Integrase and an Antibody Fv: Side-Chain Changes at a Protein Interface

Target, integrase from Pseudomonadota (possibly one domain of the protein): MNIEILLKRSVPGAKKTVEDHIARGQRIAEAIQKNFNISEPWQWQAKHLRWMLQGWANKFSLATQKDYWRTARVLASALDHWPDWEPYLRGQWSPHGVGGRPAKLARGRTDKSKD

Starting antibody Fv, heavy-chain and light-chain, each numbered sequentially from its first residue: VH: EVQLQQSGPELVQPGASVKISCKTSGYTFTKKIMHWVKQSHGKSLEWIGGIDPLEGEISYKQSFKDKATLTVDKSSSTAYMELNSLTSEDSAVYYCATDIYEYWGQGTLVTVSA VL: DILLTQSPAILSVSPGERVSFSCRASQSVINFLHWFQQRINGSPRLLIEYASKLASGIPSRFSGSGSGTDFTLTINSVESEDIADYYCQQDYKIPETFGSGTKLEIK

In silico complex, binder last:
């Protein structure tokens, strides 16, 4: 699995964040390979990432489930599939901020959603 | 080749504590969660908890929350489980195993003598 | 907690016979159900991962099937080295749980 190359070419930004996505992506790739016998990320479909989120995500804390969803987004984006796959990857790990935003009125929130 | 080498058998008195080590080699320690499993004589396997060296997350079965403490030392690729306030009910073989249980340690027998 | 019920507790068969082990989950675990062999004085050994995928190095006489709540491990031609206890395990939900086991005896 060439997760490191895929993500280093596709994900600009902080080295620590990219390394975290690489480490999680390698776990995701191993799980998909073991269950589906698919060794190349370009062969993935949305159902493979959804299966992983349902399994691994379900045994982790919600915070960690959200981290694996973010890594799945980064992988799907690097594979040029995020818009098509995103609806199939929704679940309890999806950010509530997009749809469940507090009624606080303020709109400049993202203010660099660099969080 | 992946290896999980556990510390040797322990014969201890009630009320004591024991710390079992699980030294790993042959894989990148932070890539896999480490699980700990109890097996009392003649009985099934019971999950104690897991520690994720990558995420720092530790999970315990509720019945072990006050009994077991899981730690890791990344520099030595070693996982540890400490059992406290031992009673005869804690006498068992204890295993470490990597996530999805592909690799298991050889087991550590803990005997709590009356 | 997800209870895994294995039946029967003991299977006694002759060499060369086909044998099946049952594991039923108290709620769906999708395919996050794995099978293990434990020989006397040995550590558990992974046989089947994700309900049906043969683990590395495991003989092809072993197979697994099922999804949701009802799972089966099969040995299509039992050999004397298969004398062991067999366990199912789920890692779908914390706490992870194991079944009570089925002992395989060879006559």
């Amino acid at each position: 699995m060439n997760i490191e190359i895929l993500l280093k070419r596709s994900v600009p930004g902080a080295k620590k964040t990219v390394e975290d996505h690489i480490a999680r992506g390698q776990r995701i790739a191993e799980a998909i390979q073991k269950n589906f016998n698919i060794s190349e990320p370009w062969q993935w479909q949305a159902k493979h990432l959804r299966w992983m989120l349902q399994g691994w995500a379900n045994k982790f804390s919600l915070a960690t489930q959200k981290d694996y969803w973010r890594t799945a987004r980064v992988l799907a984006s690097a594979l040029d599939h995020w818009p098509d796959w995103e609806p199939y990857l929704r679940g309890q790990w999806s950010p509530h901020g997009v749809g469940g935003r507090p009624a606080k009125l303020a709109r400049g929130r993202t203010d660099k959603s660099k969080d | 080749e992946v290896q999980l080498q556990q510390s040797g058998p322990e014969l201890v008195q009630p009320g004591a504590s024991v710390k079992i080590s699980c030294k790993t080699s042959g894989y990148t320690f932070t890539k896999k969660i480490m699980h700990w499993v109890k097996q009392s004589h003649g009985k099934s396997l019971e999950w104690i908890g897991g520690i994720d060296p990558l995420e720092g997350e530790i999970s315990y079965k509720q019945s072990f929350k006050d009994k077991a403490t899981l730690t890791v030392d990344k520099s030595s690729s070693t996982a540890y489980m400490e059992l406290n306030s031992l009673t005869s009910e804690d006498s068992a073989v204890y295993y470490c195993a990597t996530d999805i249980y592909e690799y298991w340690g050889q087991g550590t027998l803990v005997t709590v003598s009356a | 907690d997800i209870l895994l019920t294995q039946s029967p507790a003991i299977l006694s068969v002759s060499p060369g016979e086909r044998v099946s082990f049952s594991c039923r989950a108290s709620q769906s675990v999708i395919n996050f159900l794995h099978w293990f062999q434990q020989r006397i004085n040995g550590s558990p050994r992974l046989l089947i991962e994700y309900a049906s995928k043969l683990a590395s190095g495991i003989p092809s006489r072993f197979s697994g099937s099922g999804s949701g709540t009802d799972f089966t491990l099969t040995i299509n031609s039992v050999e004397s080295e298969d004398i062991a206890d067999y366990y199912c395990q789920q890692d779908y939900k914390i706490p992870e749980t194991f079944g009570s086991g089925t002992k395989l005896e060879i006559k």

Every structure and every binding outcome described here comes from computation, not from a laboratory measurement.

1. The first variant pairs heavy-chain L54M with light-chain F32N. L54, in CDR-H2, rests against the target's A23 and R27; F32, in CDR-L1, lies against the target's W51 and G55. Were the binder to take on both changes, the predicted result would be a large loss of binding, so the starting design remains the incumbent. The model cannot place this variant reliably, which leaves the new contacts unknown. A likely contributor is N32, a polar side chain where an aromatic one had faced tryptophan, but the two changes are not separated.

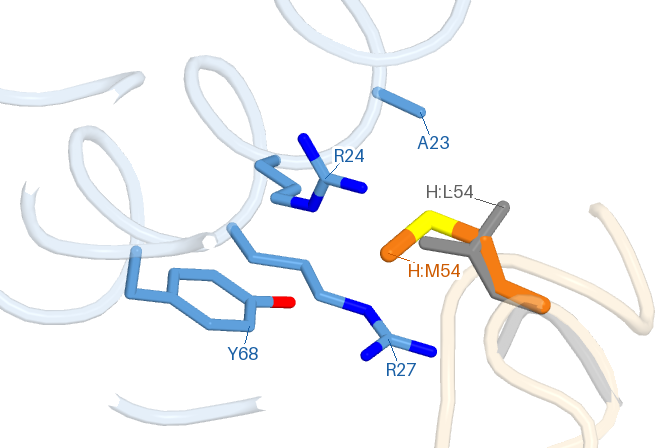
Heavy-chain L54M, laid onto the earlier design's pose, near the target's A23, R24, R27 and Y68, with the old side chain gray, the new one orange and the target's residues blue. Only one of the repeated predictions is pictured each time, with dashes for its possible hydrogen bonds; the text follows the consensus of the predictions, so the two can differ.

2. Two neighbors in CDR-L1 change together: light-chain N31S and F32Y. N31 hydrogen-bonds to the target's N35 and W51, while F32 covers the target's W51 and G55. Against the target, the N31S and F32Y variant is predicted to perform far worse than the incumbent, which stays in place. No trustworthy arrangement of the complex emerges, so the replacement contacts cannot be read. Serine is shorter than asparagine and may not reach both partners, though the tyrosine could equally be at fault.

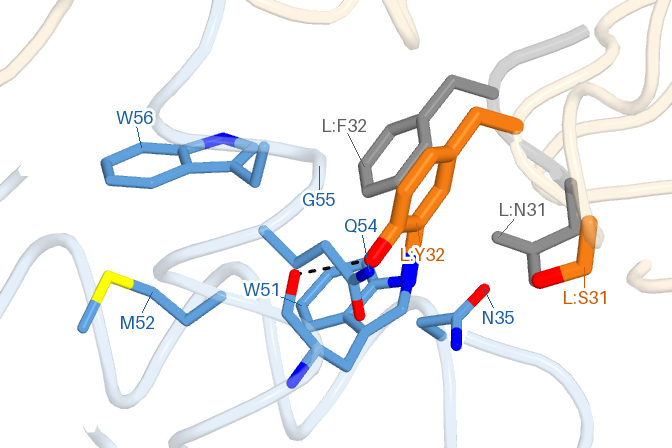
Light-chain N31S and F32Y near the target's N35, W51, M52, Q54, G55 and W56.

3. This variant combines light-chain I30Q, in CDR-L1, with light-chain Y50H, in CDR-L2. I30 has no steady contact with the target. Y50 lies against the target's K34, N35 and W51. The I30Q and Y50H variant probably binds much less strongly, according to the prediction, and the incumbent is kept. Again the modelled pose is too uncertain to show what the new residues touch. Since only Y50 had a contact to lose, its smaller, more polar replacement is the likelier cause, but that remains an inference.

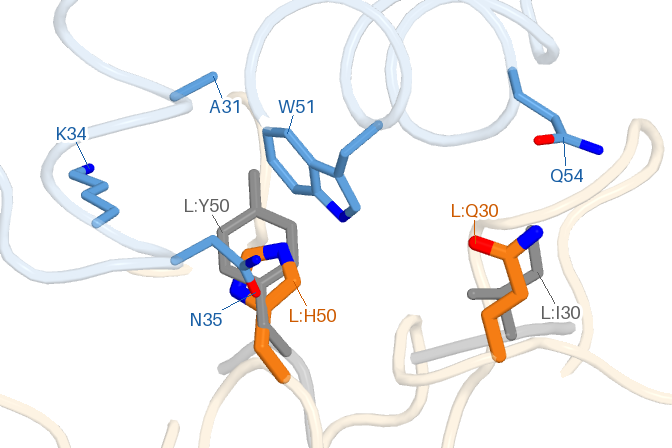
Light-chain I30Q and Y50H near the target's A31, K34, N35, W51 and Q54.

4. Both changes here remove an acid from the heavy-chain: E55R in CDR-H2 and E102Y in CDR-H3. E55 forms a salt bridge with the target's R24 but sits near the target's D67, which has the same charge. E102 bridges to the target's K34 and lies near the target's E30, another acid. With E55R and E102Y, the overall complex is predicted to be much more loosely bound, and the incumbent holds. The binding arrangement is no longer defined with any certainty. Loss of two negative charges that pair with basic target residues offers a plausible reason.

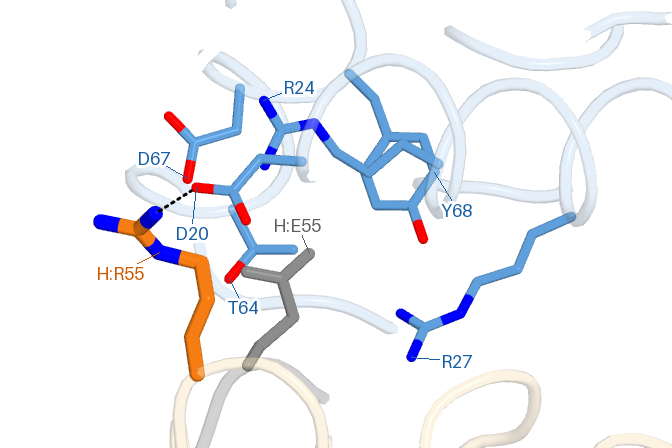
Heavy-chain E55R near the target's D20, R24, R27, T64, D67 and Y68.

5. A single change, light-chain Y50R, returns to the CDR-L2 tyrosine that lies against the target's K34, N35 and W51. Were the binder to take on Y50R, the expected result would be a large loss of binding; the incumbent is unchanged. The model settles on no dependable pose, so no new contacts can be assigned. Because this change stands alone, the loss belongs to it. Arginine probably suits the site badly because it brings a positive charge toward the target's lysine in place of an aromatic ring.

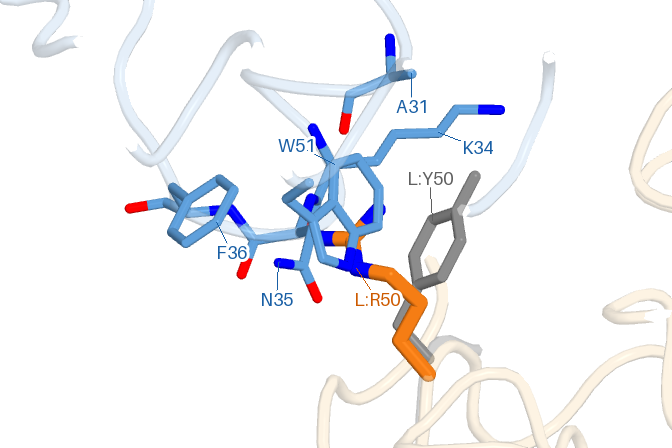
Light-chain Y50R, laid onto the earlier design's pose, near the target's A31, K34, N35, F36 and W51.

6. Light-chain Y50H appears again, now with light-chain Y92R in CDR-L3. Y50 touches the target's K34, N35 and W51. Y92 rests against the target's N58 and also hydrogen-bonds to it through its own backbone. Against the target, the Y50H and Y92R variant is predicted to perform worse than the incumbent, which stands. H50 keeps only the contact with W51, and R92 hydrogen-bonds to the backbone of the target's Q54. Light-chain E49 also loses its contact with K34. The smaller histidine ring probably covers less of the target, although the share owed to Y92R is unknown.

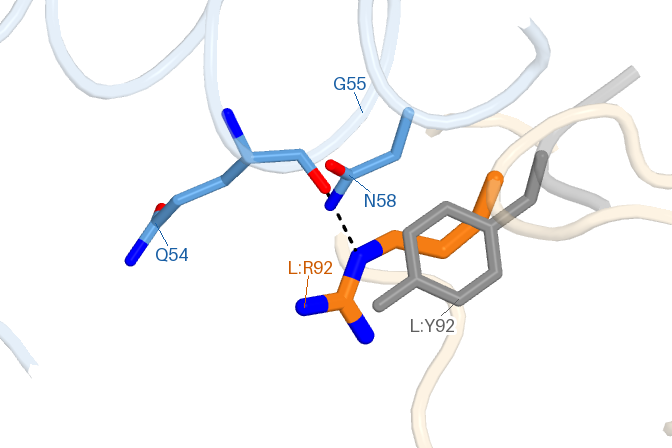
Light-chain Y92R near the target's Q54, G55 and N58.

7. The next variant puts isoleucine at two positions: heavy-chain E55I and light-chain Y92I. E55 pairs with the target's R24 and sits near D67 of like charge; Y92 contacts the target's N58 through both side chain and backbone. The E55I and Y92I variant probably binds less strongly, by prediction, and the incumbent remains. I55 only grazes the target's T64, while I92 shifts to G55. Heavy-chain I100 gains contact with K34, but heavy-chain L54 loses A23 and light-chain D91 loses a salt bridge with K59. An uncharged I55 cannot pair with R24, which may account for part of the decline.

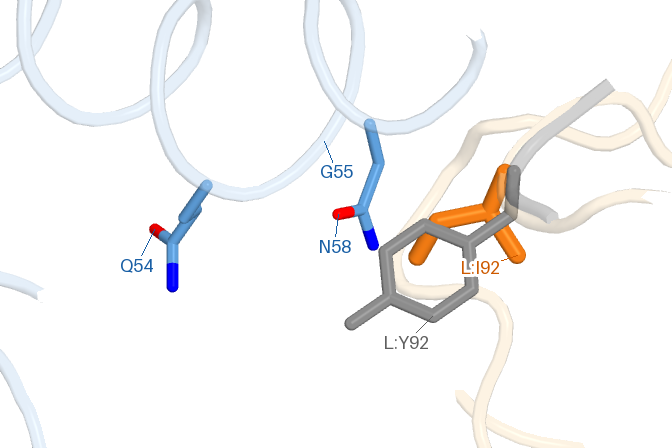
Light-chain Y92I near the target's Q54, G55 and N58.

8. Heavy-chain K31R, in CDR-H1, is made alone. K31 hydrogen-bonds to the target's R27 through its backbone. With K31R, the overall complex is predicted to be more tightly bound, and this variant becomes the new incumbent. R31 keeps the same backbone bond, as might be expected when only the side chain changes. The one new contact is elsewhere: light-chain E49 forms a salt bridge with the target's K34. The contacts at position 31 do not themselves explain the gain.

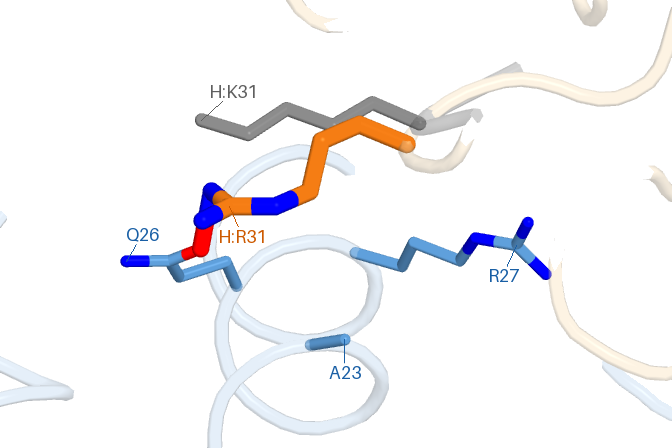
Heavy-chain K31R near the target's A23, Q26 and R27.

9. Heavy-chain R31K restores the original lysine, while heavy-chain L54F enlarges the CDR-H2 side chain that touches the target's A23 and R27. R31 contributes its backbone bond to R27. Were the binder to take on both changes, the predicted result would be roughly no change in binding, so the incumbent, with R31 and L54, is retained. K31 keeps the backbone bond, and F54 reaches D20, A23, R24 and R27. Heavy-chain I33 and E55 gain contacts too, but light-chain E49 and D91 lose their salt bridges with K34 and K59, and Y92 loses its side-chain contact with N58. The larger aromatic surface of F54 may offset these losses.

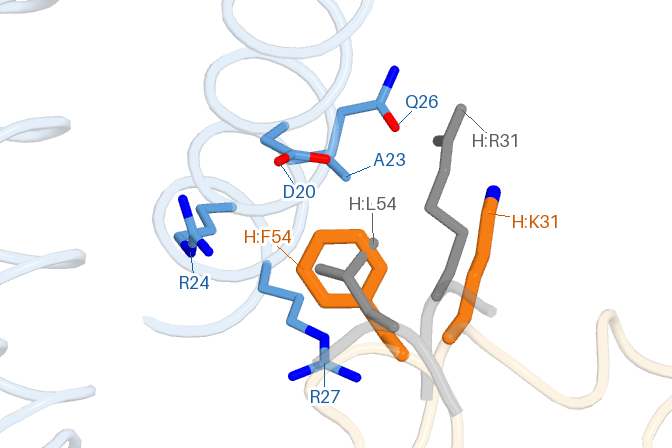
Heavy-chain R31K and L54F near the target's D20, A23, R24, Q26 and R27.

10. L54F returns on the heavy-chain, this time with R31 kept and with light-chain K53N in CDR-L2. L54 touches the target's A23 and R27; K53 makes only slight contact with the target's K34 and N35. Against the target, the L54F and K53N variant is predicted to perform better than the incumbent and replaces it. F54 again spans D20, A23, R24 and R27, and the N53 side chain hydrogen-bonds to the backbone of K34 and N35. Heavy-chain E55 gains contacts with T64 and Y68, while light-chain D91 loses its salt bridge with K59. Broader hydrophobic contact and a neutral residue beside K34 are plausible reasons, with the credit undivided.

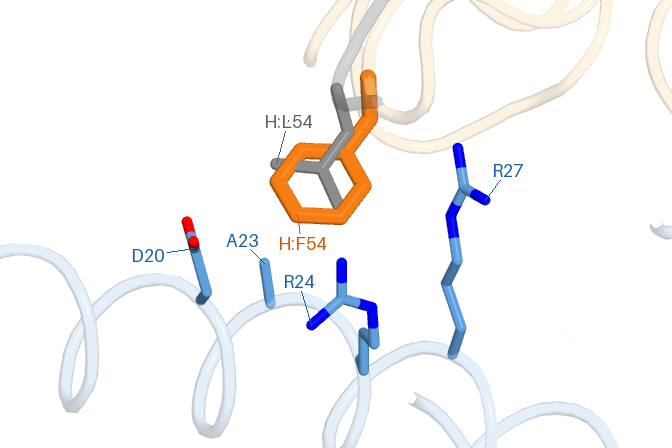
Heavy-chain L54F near the target's D20, A23, R24 and R27.

11. Heavy-chain R31E reverses a charge, and light-chain F32L replaces an aromatic ring with a smaller aliphatic side chain. In the incumbent, R31 forms a salt bridge with the target's E30 besides its backbone bond to R27, and F32 touches the target's W51, G55 and W56. The R31E and F32L variant probably binds about as strongly, by prediction, and the incumbent is retained. E31 keeps the backbone bond but not the salt bridge; L32 keeps G55 and W56 but loses W51. Light-chain D91 and Y92 gain bonds to K59, while heavy-chain F54 and E55 give up contacts. These gains may balance the losses, though the contacts cannot prove it.

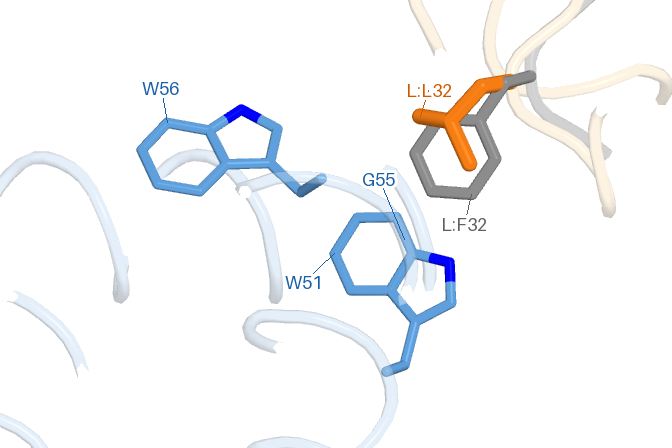
Light-chain F32L near the target's W51, G55 and W56.

12. Heavy-chain E102Y, in CDR-H3, is joined by light-chain F32H, in CDR-L1. E102 forms a salt bridge with the target's K34 while lying near the acidic E30; F32 contacts the target's W51, G55 and W56. With E102Y and F32H, the overall complex is predicted to be much more loosely bound, and the incumbent stays. The model gives no pose firm enough to identify new contacts. Tyrosine lacks the charge that paired with K34, and histidine is more polar than phenylalanine; either could contribute.

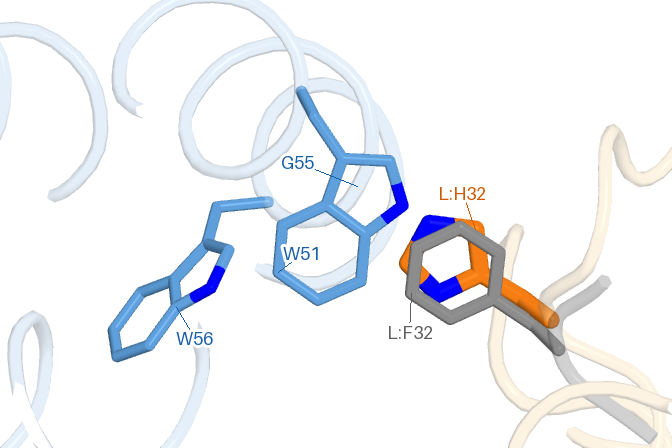
Light-chain F32H near the target's W51, G55 and W56.

13. Two light-chain rings are altered by one hydroxyl each: F32Y gains it and Y50F loses it. F32 touches the target's W51, G55 and W56, and Y50 touches K34, N35 and W51. Were the binder to take on both changes, the predicted result would be a large loss of binding, leaving the incumbent in place. Yet Y32 keeps W51 and G55 and hydrogen-bonds to their backbone, and F50 keeps all three of its partners. Light-chain D91 and K93 even gain contacts with K59 and N58, while Y92 loses its backbone bond to N58. The contacts do not explain so large a drop.

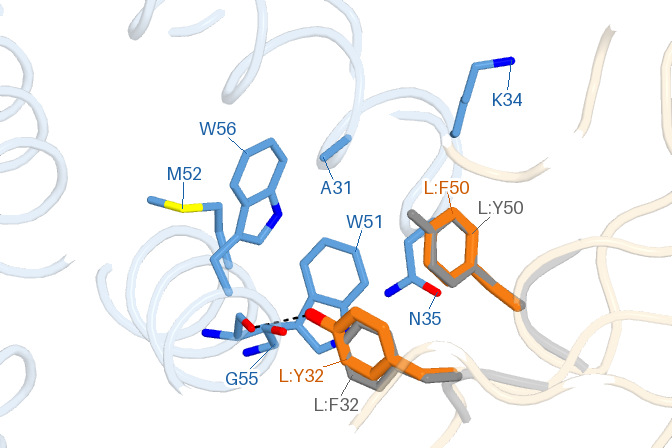
Light-chain F32Y and Y50F near the target's A31, K34, N35, W51, M52, G55 and W56.

14. Heavy-chain F54H and light-chain N31Y come together. F54 covers the target's D20, A23, R24 and R27 from CDR-H2, while N31 hydrogen-bonds to the target's N35 and W51 from CDR-L1. Against the target, the F54H and N31Y variant is predicted to perform far worse than the incumbent, which is kept. The predicted placement is too unsure for either new residue's contacts to be described. Histidine is a more polar ring than phenylalanine, and tyrosine is much bulkier than asparagine; which matters more cannot be told.

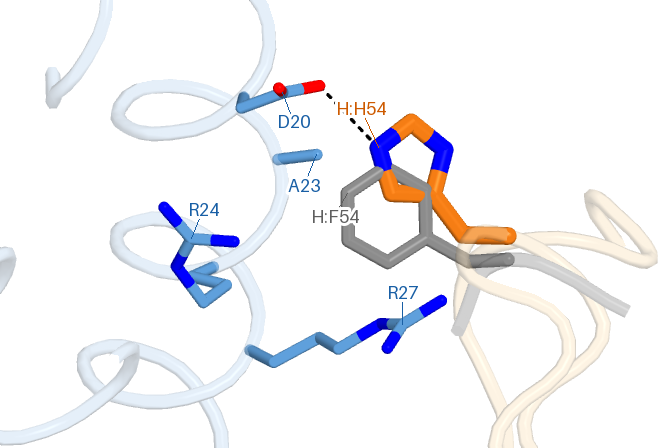
Heavy-chain F54H near the target's D20, A23, R24 and R27.

15. Heavy-chain E55K reverses a charge in CDR-H2, and heavy-chain I100P changes a hydrophobic residue in CDR-H3. E55 bridges to the target's R24 and contacts T64 and Y68, but lies near the like-charged D67; I100 rests against the target's K34. The E55K and I100P variant probably binds more strongly, by prediction, and becomes the new incumbent. K55 forms a salt bridge with D20, despite having K16 nearby, and P100 retains K34. Heavy-chain R31 gains a hydrogen bond to Q26, while F54 gives up R24 and R27. Exchanging an acid near D67 for a base that pairs with D20 may help, but I100P shares the credit.

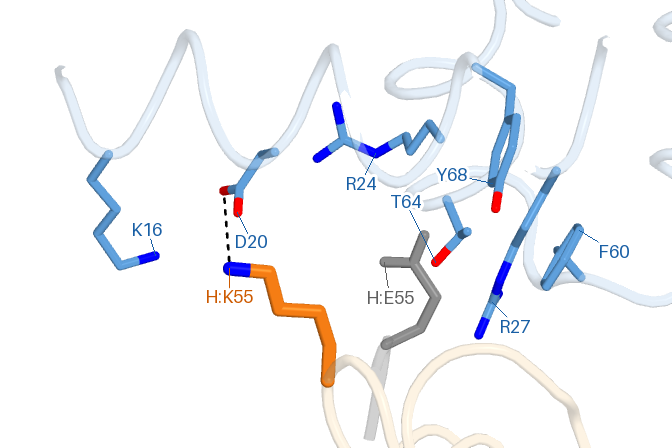
Heavy-chain E55K near the target's K16, D20, R24, R27, F60, T64 and Y68.

16. This variant shortens two heavy-chain side chains, R31S and F54I. R31 hydrogen-bonds to the target's Q26 and, through its backbone, to R27; F54 now touches the target's D20 and A23. With R31S and F54I, the overall complex is predicted to be much more loosely bound, so the incumbent holds. S31 keeps only the backbone bond. I54 keeps D20 and A23 and adds R27, while K55 exchanges its salt bridge with D20 for one with D67. Serine is probably too short to replace arginine's bond to Q26, but that alone hardly accounts for the size of the loss.

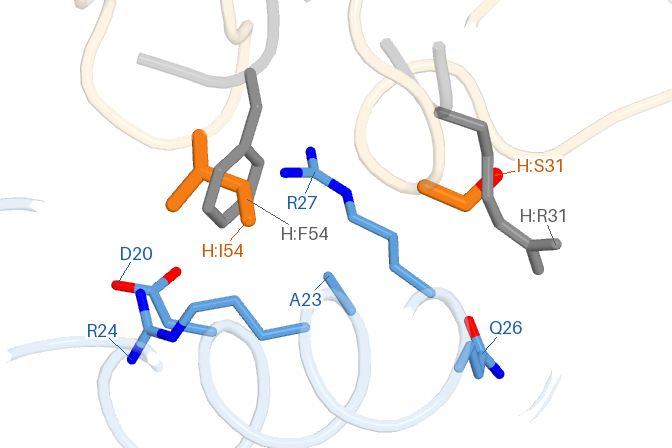
Heavy-chain R31S and F54I near the target's D20, A23, R24, Q26 and R27.

17. Light-chain N31D is a lone change in CDR-L1, exchanging a neutral amide for an acid of similar size. N31 hydrogen-bonds to the target's N35 and W51. Were the binder to take on N31D, the expected result would be a loss of binding, and the incumbent remains. D31 is still modelled with both hydrogen bonds. Elsewhere, heavy-chain E57 gains contact with F60, and R31 loses its bond to Q26. The local contacts do not explain the loss; a negative charge may simply be less comfortable here than a neutral amide.

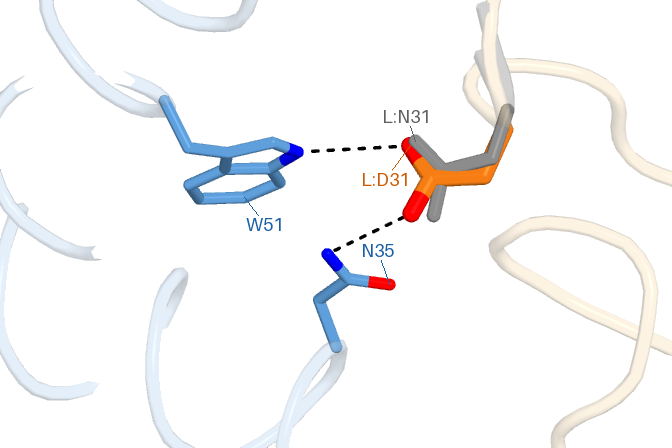
Light-chain N31D near the target's N35 and W51.

18. Heavy-chain K32I, in CDR-H1, is combined with heavy-chain F54Q, in CDR-H2. K32 forms a salt bridge with the target's E30, and F54 rests against the target's D20 and A23. Against the target, the K32I and F54Q variant is predicted to perform worse than the incumbent, which is not replaced. I32 makes only marginal contact with R27, and Q54 just brushes A23 and R27. R31 takes over the salt bridge with E30 but loses Q26, and K55 moves from D20 to D67. The swap of charge for grease at 32 and grease for polarity at 54 plausibly weakens both contacts.

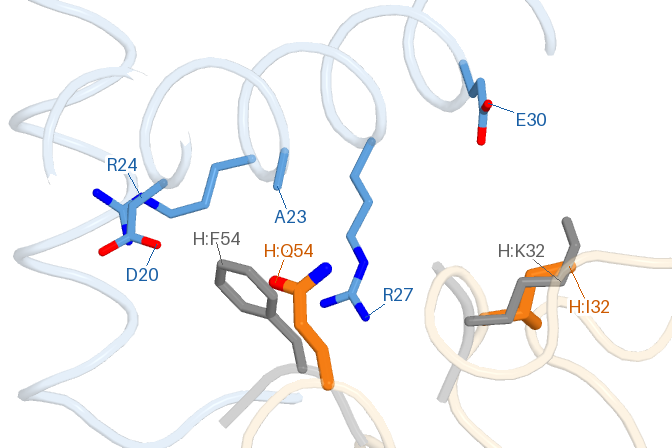
Heavy-chain K32I and F54Q near the target's D20, A23, R24, R27 and E30.

The best design overall is therefore the variant from paragraph 15. It carries heavy-chain K31R, L54F, E55K and I100P with light-chain K53N, and is predicted to bind far better than the starting design.

Final antibody Fv, heavy-chain and light-chain: VH: EVQLQQSGPELVQPGASVKISCKTSGYTFTRKIMHWVKQSHGKSLEWIGGIDPFKGEISYKQSFKDKATLTVDKSSSTAYMELNSLTSEDSAVYYCATDPYEYWGQGTLVTVSA VL: DILLTQSPAILSVSPGERVSFSCRASQSVINFLHWFQQRINGSPRLLIEYASNLASGIPSRFSGSGSGTDFTLTINSVESEDIADYYCQQDYKIPETFGSGTKLEIK

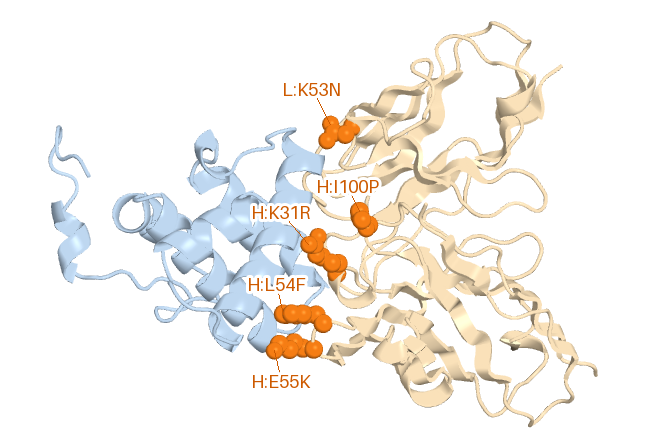
The whole final complex, with the target pale blue, the binder pale orange and the side chains that differ from the start shown as orange spheres.

What this target wants from a binder, as far as the predictions show, is hydrophobic contact framed by well-matched charges. On the light-chain, position 50 favors tyrosine against the target's K34, N35 and W51: arginine alone is predicted to be much worse, and histidine fares badly in both pairings. Position 32 favors phenylalanine near W51, G55 and W56. Asparagine, histidine and tyrosine all appear in much weaker variants, though always with another change, while leucine appears in one that holds level. Position 31 favors asparagine, since aspartate alone is predicted to cost binding. At 53, a small neutral asparagine looks promising beside K34, though it was tested only with L54F.

On the heavy-chain, position 54 favors a large hydrophobic side chain, with phenylalanine the best supported. Paragraph 9 amounts to the starting design plus L54F, and it matches an incumbent already predicted to beat that start. Histidine, isoleucine and glutamine all accompany losses there, but never alone. Position 31 favors arginine over lysine, and 32 probably favors a base near the target's E30. Lysine at 55 can pair with D20, though its benefit is not separated from that of proline at 100. Acids at 52, 99 and 102 match the target's R27, K59 and K34. Only 102 was changed, each time to tyrosine within a much weaker pair, so keeping that acid is the cautious choice.

The predictions advise against placing a positive charge beside K34 at light-chain 50, and against polar replacements at the hydrophobic positions. They also warn against judging by contacts alone: the light-chain D91 salt bridge with K59 is lost in one improved variant and regained in several that do not improve.